# Nanobody substitutions against a Fusobacterium HEAT repeat protein

Target, a HEAT repeat protein from Fusobacterium (possibly a single domain): MKKKHSPKLINCVYDLAVMELDYMKEDEFFNIARKCTYALGYTNTPKAKEKLELLAKNENELIREYAIKQLNRHDFTDKDVEEQD

Starting nanobody (both chains are numbered sequentially): QVQLQESGGGLVQAGGSLRLSCAASGRTLKYYVMGWFRQAPGKEREFVTAINWLGDPLNYADSVKGRFTISRDNAKNTAYLQMNSLKPEDTAVYYCAGADTGSSVESGDYAYWGQGTQVTVSS

Predicted structure:
Amino acid sequence: MKKKHSPKLINCVYDLAVMELDYMKEDEFFNIARKCTYALGYTNTPKAKEKLELLAKNENELIREYAIKQLNRHDFTDKDVEEQD
Amino acid sequence: QVQLQESGGGLVQAGGSLRLSCAASGRTLKYYVMGWFRQAPGKEREFVTAINWLGDPLNYADSVKGRFTISRDNAKNTAYLQMNSLKPEDTAVYYCAGADTGSSVESGDYAYWGQGTQVTVSS
């Protein structure tokens, strides 16, 4: 019934994309953020698109660039799964 | 394949107005920065203005502030340049350009360019 790209998973990937921990090196943070934008793009659903649009408004230019690239690579026509807590 | 096509150029008297359009085809440019550049004879191409994917103008060249307004209509996949209070020094070929970054105002960051439309302002 449900697809693998639930709203909870999409939210978790978004949280990872913006997570910055004290012990992370700067390049490790951006590598994680870039991979998270790829995962949201691959998800290809309207909810993933919403998260990418939020990332495209991020204060960091590289995160905006990663998000914009994914927004331009996908059509976001896959269906979000319906999910309750 | 993205193609950009400018229209709306022409001959106009000083003090007049023109509206340029830049229609994109091949795919949506909703998330692109859309920019306008111009090149007068014997001069280097110069930045005029750009608009981000949210519809916020990024900058205006000092020479056009208060006279030119950029806008976009993503439903029509089109960007616009409203040029008011035109002066002879606005005479140039106007180019539309697109960049797939969120904040570019440098000409080197634009991957797609239109063929240009001539604007001639007579005194």
């Amino acid at each position: 019934m449900k697809k693998k790209h639930s709203p909870k998973l999409i939210n978790c990937v978004y949280d990872l994309a913006v997570m910055e921990l004290d012990y992370m090196k700067e390049d490790e943070f951006f590598n994680i953020a870039r991979k998270c934008t790829y995962a949201l793009g691959y998800t290809n659903t309207p909810k993933a698109k919403e998260k990418l649009e939020l990332l495209a408004k991020n204060e960091n230019e590289l995160i905006r660039e990663y998000a914009i690239k994914q927004l331009n690579r996908h059509d976001f026509t896959d269906k979000d799964v319906e999910e309750q807590d | 394949q993205v193609q950009l096509q400018e229209s709306g150029g022409g001959l106009v008297q000083a003090g007049g107005s023109l509206r340029l359009s830049c229609a994109a085809s091949g795919r949506t440019l909703k998330y692109y920065v859309m920019g306008w550049f111009r090149q007068a004879p014997g001069k280097e191409r110069e930045f005029v203005t750009a608009i981000n994917w949210l519809g916020d103008p990024l900058n205006y060249a000092d020479s056009v502030k208060g006279r030119f307004t950029i806008s976009r209509d993503n439903a029509k996949n089109t960007a616009y340049l409203q040029m008011n209070s035109l002066k002879p020094e606005d005479t140039a070929v106007y180019y539309c350009a697109g960049a797939d970054t969120g904040s570019s105002v440098e000409s080197g960051d634009y991957a797609y360019w239109g063929q240009g439309t001539q604007v001639t302002v007579s005194s």

Every structure and binding outcome described here is a computational prediction, not a measurement.

## Trial 1: Arg27→Leu

With Arg27→Leu in the binder's CDR1, the modelled interface deteriorates. Arg27 only grazes the target's Asn72, and the leucine variant cannot be placed reliably on the target. Losing a long, charged hydrogen-bond donor may matter, but so faint a contact does not explain the result. The starting design remains the incumbent, the best design so far.

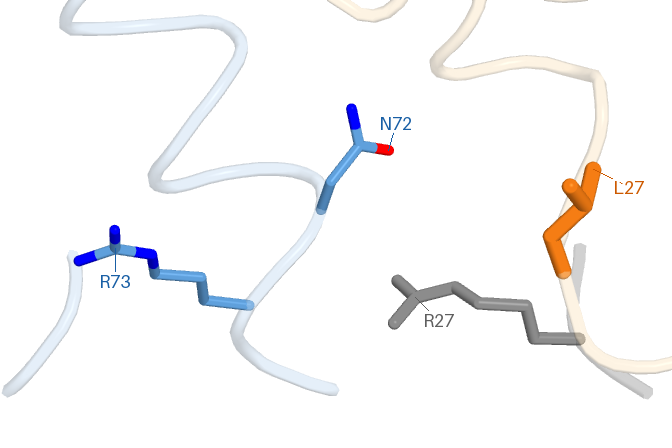
Arg27→Leu overlaid on the earlier pose near Asn72 and Arg73, with the old side chain gray, the new one orange and target residues blue. Here and below, any dashes link polar atoms that lie close in one sampled model; the description keeps to bonds found in a majority of the models.

## Trial 2: Trp53→Leu

Trp53→Leu, in CDR2, is predicted to bind more weakly. The tryptophan lies against the target's Glu53, Ala56, Lys57 and Ile68, whereas the variant has no dependable pose. Leucine is also hydrophobic, but is probably too small to cover this helical patch as the flat indole ring does. Trp53 stays.

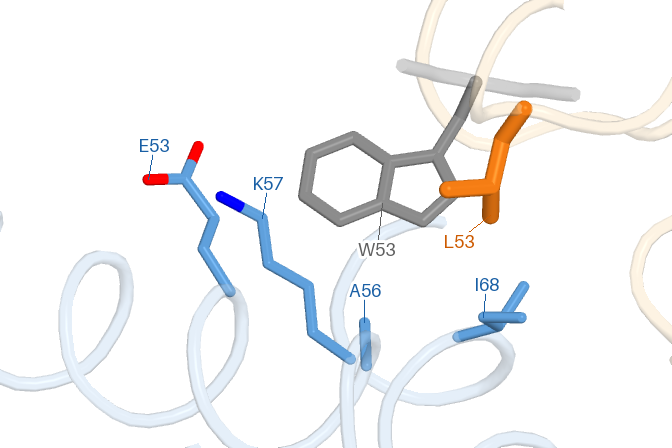
Trp53→Leu with target residues Glu53, Ala56, Lys57 and Ile68.

## Trial 3: Arg27→Gln and Leu54→Asp

Combining Arg27→Gln with Leu54→Asp makes the nanobody less likely to bind, by the model. In the incumbent, Arg27 brushes the target's Asn72 and Leu54, in CDR2, rests against its Lys57. Aspartate could in principle pair with that lysine, but no convincing complex emerges. Lost nonpolar contact with the lysine's carbon chain may contribute, although the two effects cannot be separated. Neither substitution is kept.

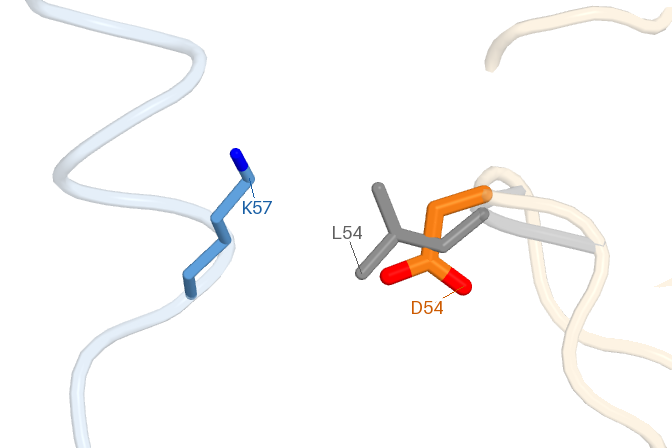
Leu54→Asp overlaid on the earlier pose beside the target's Lys57.

## Trial 4: Tyr32→Ile

The modelled interface deteriorates with Tyr32→Ile in CDR1. Tyrosine sits against the target's Asn72, and with isoleucine the binder's placement becomes uncertain. A purely nonpolar side chain may be a poor neighbour for the asparagine's amide. The incumbent is unchanged.

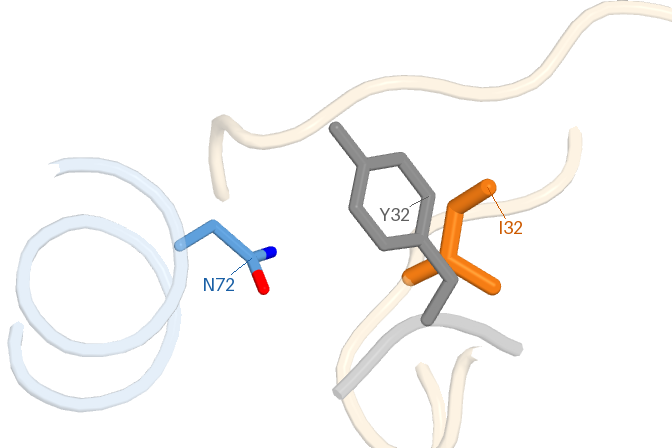
Tyr32→Ile beside the target's Asn72.

## Trial 5: Trp53→Leu and Ser103→Trp

Weaker binding is predicted for Trp53→Leu together with Ser103→Trp. The pair removes the ring that covers the target's Glu53, Ala56, Lys57 and Ile68, and adds one in CDR3, where serine hardly reaches the target's Glu61. No reliable pose results. Since Trp53→Leu is already unfavorable alone, this shows only that Trp103 does not rescue it. Both are dropped.

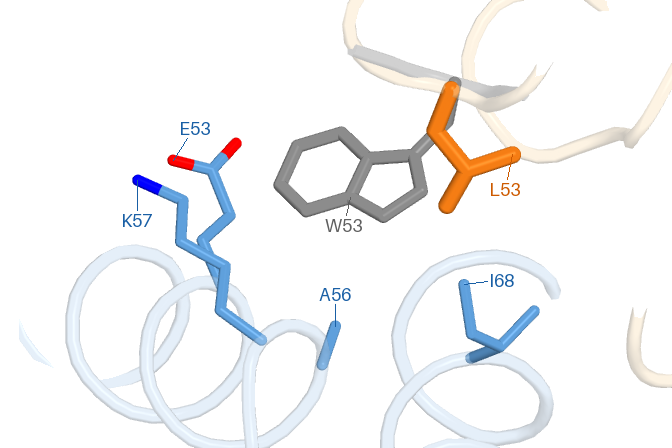
Trp53→Leu overlaid on the earlier pose, with the target's Glu53, Ala56, Lys57 and Ile68.

## Trial 6: Tyr31→Phe

Tyr31→Phe, in CDR1, is less likely to bind, by the model. Tyr31 nestles against the target's Lys49, Glu53 and Leu71 and hydrogen-bonds to Glu53. Phenylalanine lacks only the hydroxyl, yet the variant finds no settled position, which suggests that this hydrogen bond helps locate the loop. Tyrosine is retained.

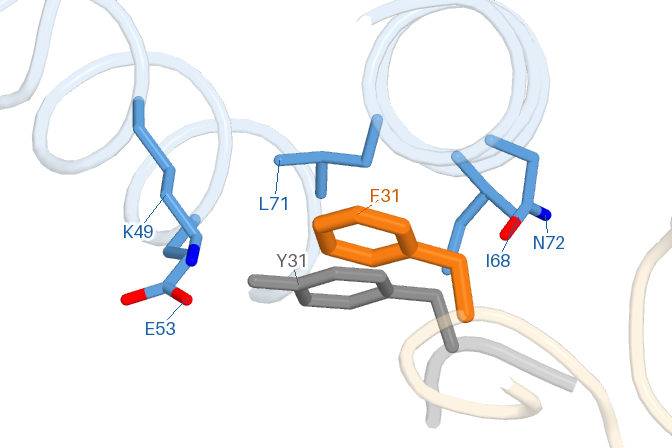
Tyr31→Phe overlaid on the earlier pose among the target's Lys49, Glu53, Ile68, Leu71 and Asn72.

## Trial 7: Tyr31→Ile

With Tyr31→Ile, predicted binding weakens and the substitution is discarded. The variant has no trustworthy pose. Isoleucine offers nonpolar surface that might suit the target's Leu71, but it is shorter than tyrosine and cannot replace the hydrogen bond to the target's Glu53.

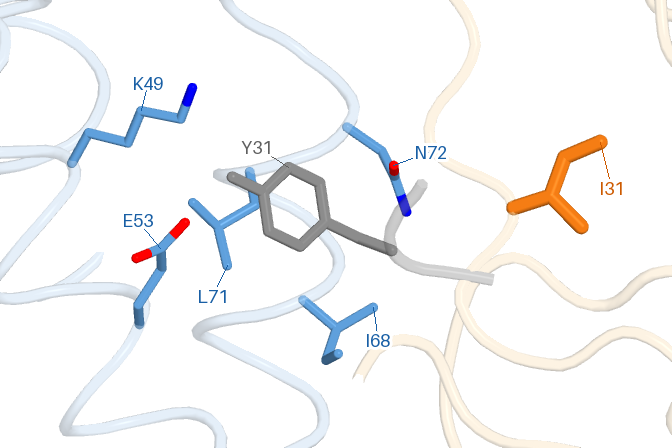
Tyr31→Ile overlaid on the earlier pose near target residues including Glu53 and Leu71.

## Trial 8: Tyr31→Leu

For Tyr31→Leu, the modelled interface deteriorates. Leucine branches farther from the backbone than isoleucine, but the complex is again unresolved. Neither shape appears to make up for tyrosine's ring and hydroxyl against the target's Lys49, Glu53 and Leu71. The incumbent stands.

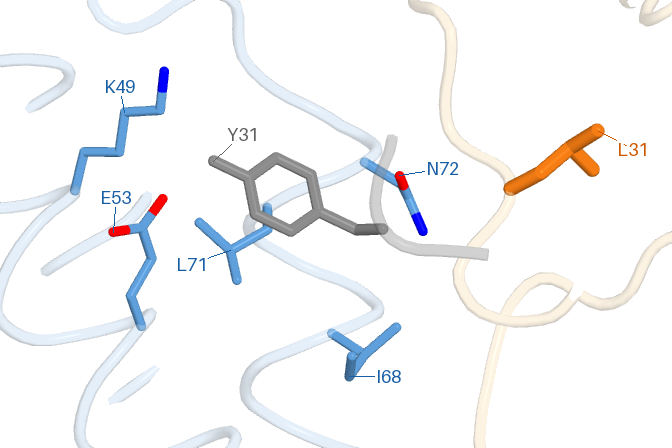
Tyr31→Leu overlaid on the earlier pose near target residues including Lys49, Glu53 and Leu71.

## Trial 9: Asp100→Val

Asp100→Val, in CDR3, is predicted to bind more weakly. Aspartate forms a salt bridge with the target's Lys69, and the valine variant does not dock convincingly. Valine can make neither salt bridges nor side-chain hydrogen bonds, a plausible handicap at this polar spot. It is not carried forward.

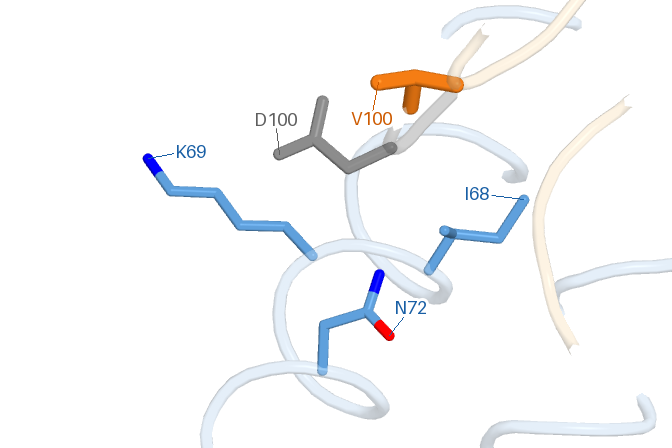
Asp100→Val with the target's Ile68, Lys69 and Asn72.

## Trial 10: Tyr31→Trp

By the model, Tyr31→Trp makes binding less likely. Tryptophan is aromatic and can donate a hydrogen bond, but the variant's position on the target is uncertain. Its larger ring carries the donor in a different place, so it probably cannot meet the target's Glu53 and Leu71 as tyrosine does. Tyr31 remains.

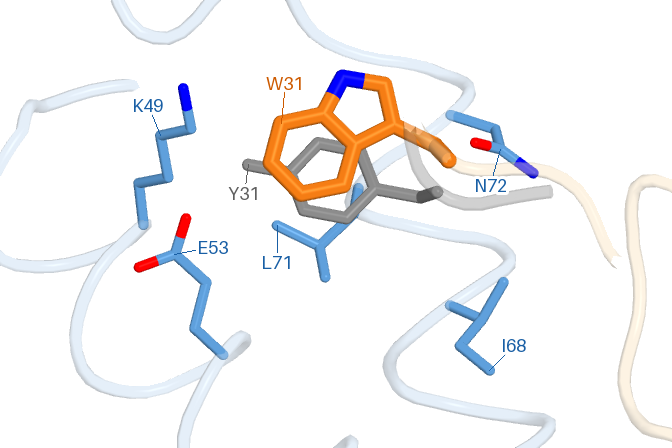
Tyr31→Trp among the target's Lys49, Glu53, Ile68, Leu71 and Asn72.

## Trial 11: Arg27→Met and Tyr31→Asn

The modelled interface deteriorates when Arg27→Met accompanies Tyr31→Asn. Methionine removes the charge from a side chain that skims the target's Asn72. Asparagine keeps a donor at position 31, but has less reach toward the target's Glu53 and no ring to set against its Leu71. Either substitution could account for the poorly defined complex, and both are set aside.

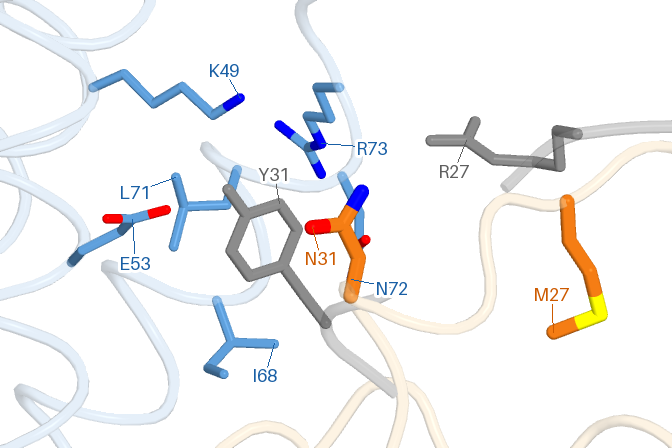
Tyr31→Asn and Arg27→Met overlaid on the earlier pose near target residues including Glu53, Leu71, Asn72 and Arg73.

## Trial 12: Tyr31→Asp

Predicted binding is weaker with Tyr31→Asp, and no credible pose is found. Aspartate might attract the target's Lys49, but it gives up the ring and brings negative charge toward the target's Glu53, where tyrosine supplies a donor. The starting design is still the incumbent.

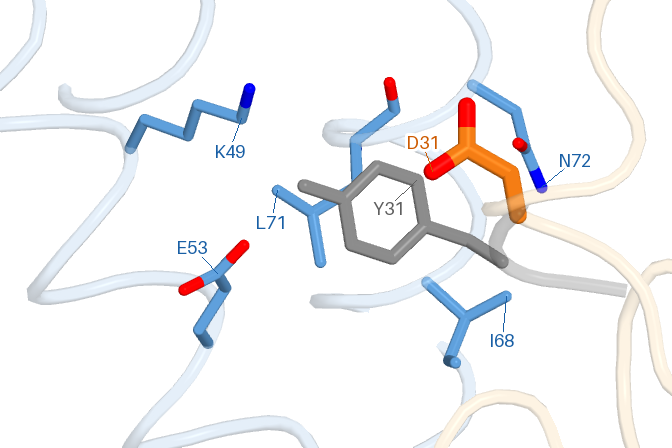
Tyr31→Asp overlaid on the earlier pose near target residues including Lys49, Glu53 and Leu71.

## Trial 13: Tyr32→Thr

With Tyr32→Thr, the modelled interface improves. Threonine makes only marginal contact with the target's Asn72, where tyrosine lay against it, but the backbone of the binder's Tyr31 gains a hydrogen bond to that asparagine. The benefit therefore seems indirect, perhaps a resettling of CDR1. Smaller size alone is an unlikely reason, since isoleucine was unfavorable; threonine's polarity may be the difference. This variant becomes the incumbent.

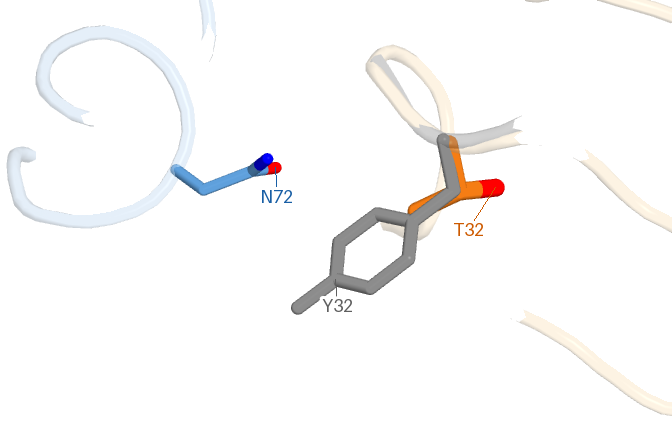
Tyr32→Thr beside the target's Asn72.

## Trial 14: Asp100→Asn

On the Thr32 incumbent, Asp100→Asn is predicted to bind much more weakly. Here Asp100 no longer shows its salt bridge to the target's Lys69 and only brushes Ile68 and Asn72. Exchanging its carboxylate for a similarly sized amide nevertheless leaves the binder without a dependable pose. These light contacts do not explain so large a setback. The incumbent keeps aspartate.

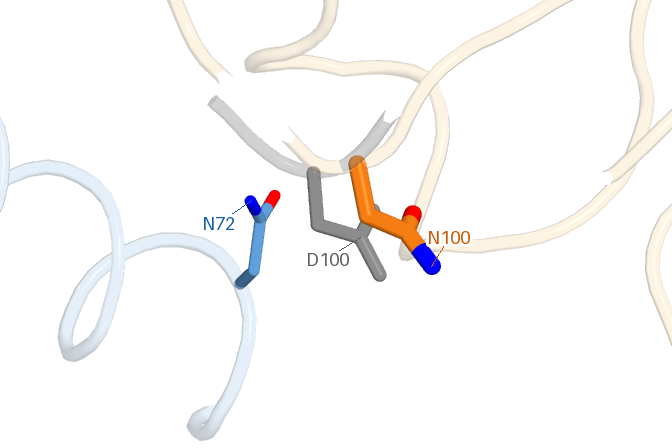
Asp100→Asn beside the target's Asn72.

## Trial 15: Ser103→Met

Ser103→Met leaves the nanobody less likely to bind, by the model. In this incumbent, Ser103 hydrogen-bonds to the target's Glu65 through both backbone and side chain. Methionine removes the hydroxyl and adds nonpolar bulk beside a carboxylate, which may be why the variant cannot be placed with confidence. Serine stays.

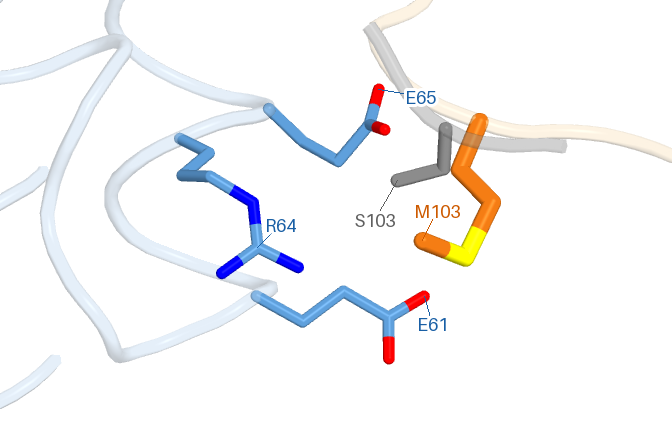
Ser103→Met with the target's Glu61, Arg64 and Glu65.

## Trial 16: Asp100→Gly and Gly102→Ser

With Asp100→Gly and Gly102→Ser together, the modelled interface deteriorates sharply. Before the change, Asp100 lightly contacts the target's Ile68 and Asn72, and the Gly102 backbone hydrogen-bonds to its Glu65. Afterwards there is no reliable complex. Moving the flexible glycine along CDR3 could reshape the loop, but neither substitution is tested alone. Both are discarded.

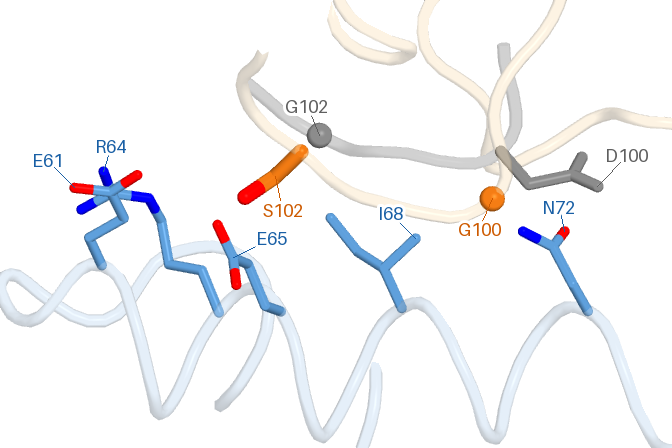
Gly102→Ser and Asp100→Gly with the target's Glu61, Arg64, Glu65, Ile68 and Asn72.

## Trial 17: Gly102→Ala

Gly102→Ala is predicted to bind more tightly. Alanine keeps the backbone hydrogen bond to the target's Glu65 and adds contact with its Arg64, while the binder's Asp100 settles against the target's Asn72. In exchange, the binder's Thr101 and Ser103 lose hydrogen bonds to Glu65. A methyl group that fills a small gap and restrains the loop may outweigh those losses. The incumbent now carries Thr32 and Ala102.

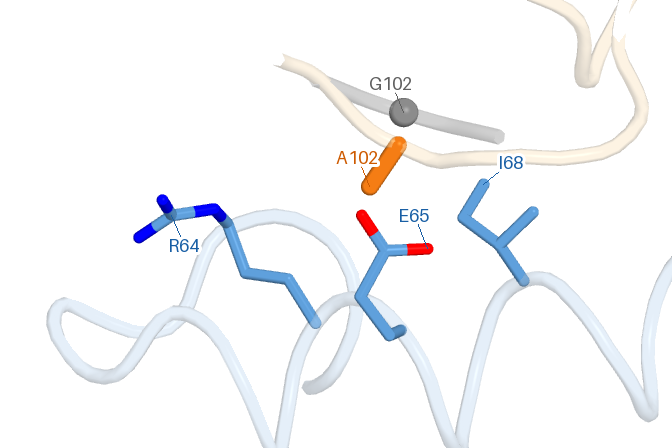
Gly102→Ala with the target's Arg64, Glu65 and Ile68.

## Trial 18: Thr32→Tyr and Asp100→Asn

Applied together, Thr32→Tyr and Asp100→Asn improve the modelled interface. Thr32 has no steady target contact in the incumbent, whereas the restored tyrosine rests against the target's Asn72. Asn100 keeps aspartate's contact with Asn72 and adds a hydrogen bond to it, while its backbone bonds to the target's Lys69. Elsewhere in the binder, Arg27 switches its hydrogen bond to the backbone of Asn72, Thr101 regains its bond to the target's Glu65, and Tyr31 loses contact with the target's Ile68.

An amide can both donate and accept hydrogen bonds, which may suit Asn72. Yet Asp100→Asn was strongly unfavorable alongside Thr32 and Gly102, so its value appears to depend on Tyr32, Ala102 or both. Neither substitution can be credited alone, and both are kept.

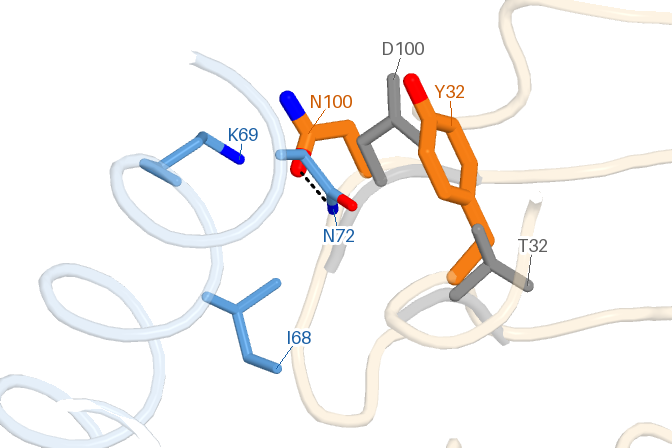
Asp100→Asn and Thr32→Tyr with the target's Ile68, Lys69 and Asn72.

## The resulting design

The best design overall comes from trial 18: QVQLQESGGGLVQAGGSLRLSCAASGRTLKYYVMGWFRQAPGKEREFVTAINWLGDPLNYADSVKGRFTISRDNAKNTAYLQMNSLKPEDTAVYYCAGANTASSVESGDYAYWGQGTQVTVSS

With position 32 back to tyrosine, it differs from the start only by Asp100→Asn and Gly102→Ala. It is far more likely to bind than the starting nanobody, by the model, although its predicted interface is only moderately confident.

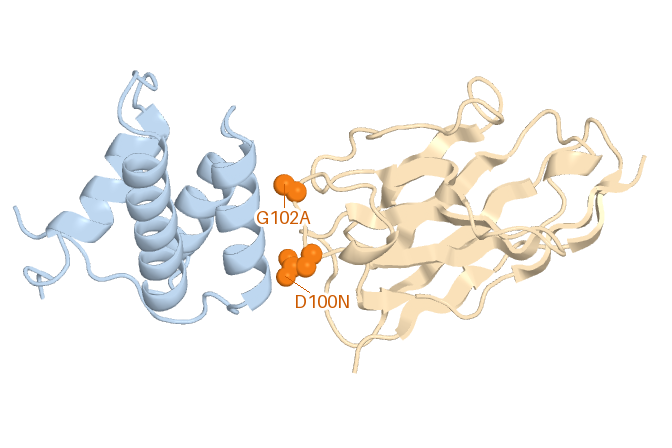
The whole final complex, with the target pale blue, the binder pale orange and the side chains that differ from the start as orange spheres.

## What this target wants from a binder

In CDR1, the predictions favor tyrosine at position 31, whose ring meets the target's Glu53 and Leu71 while its hydroxyl bonds to Glu53. Aromatic, aliphatic and short polar replacements all fare worse. The target's Asn72 gathers the Tyr31 backbone, Tyr32 and Arg27. Position 32 accepts tyrosine or threonine depending on context, while isoleucine is disfavored, and no variant replacing Arg27 helps.

In CDR2, they favor the broad ring of Trp53 over the target's Glu53, Ala56, Lys57 and Ile68, where leucine appears insufficient. Leu54 supplies nonpolar contact with the target's Lys57, though it is never varied alone.

In CDR3, they favor small side chains and well-placed hydrogen bonds: Asn100 toward the target's Lys69 and Asn72, Thr101 toward Glu65, and Ala102 against Arg64 and Glu65. Valine at position 100 and methionine at position 103 are best avoided. Asn100 is favored only in the company of Tyr32 and Ala102, so these positions are best judged together.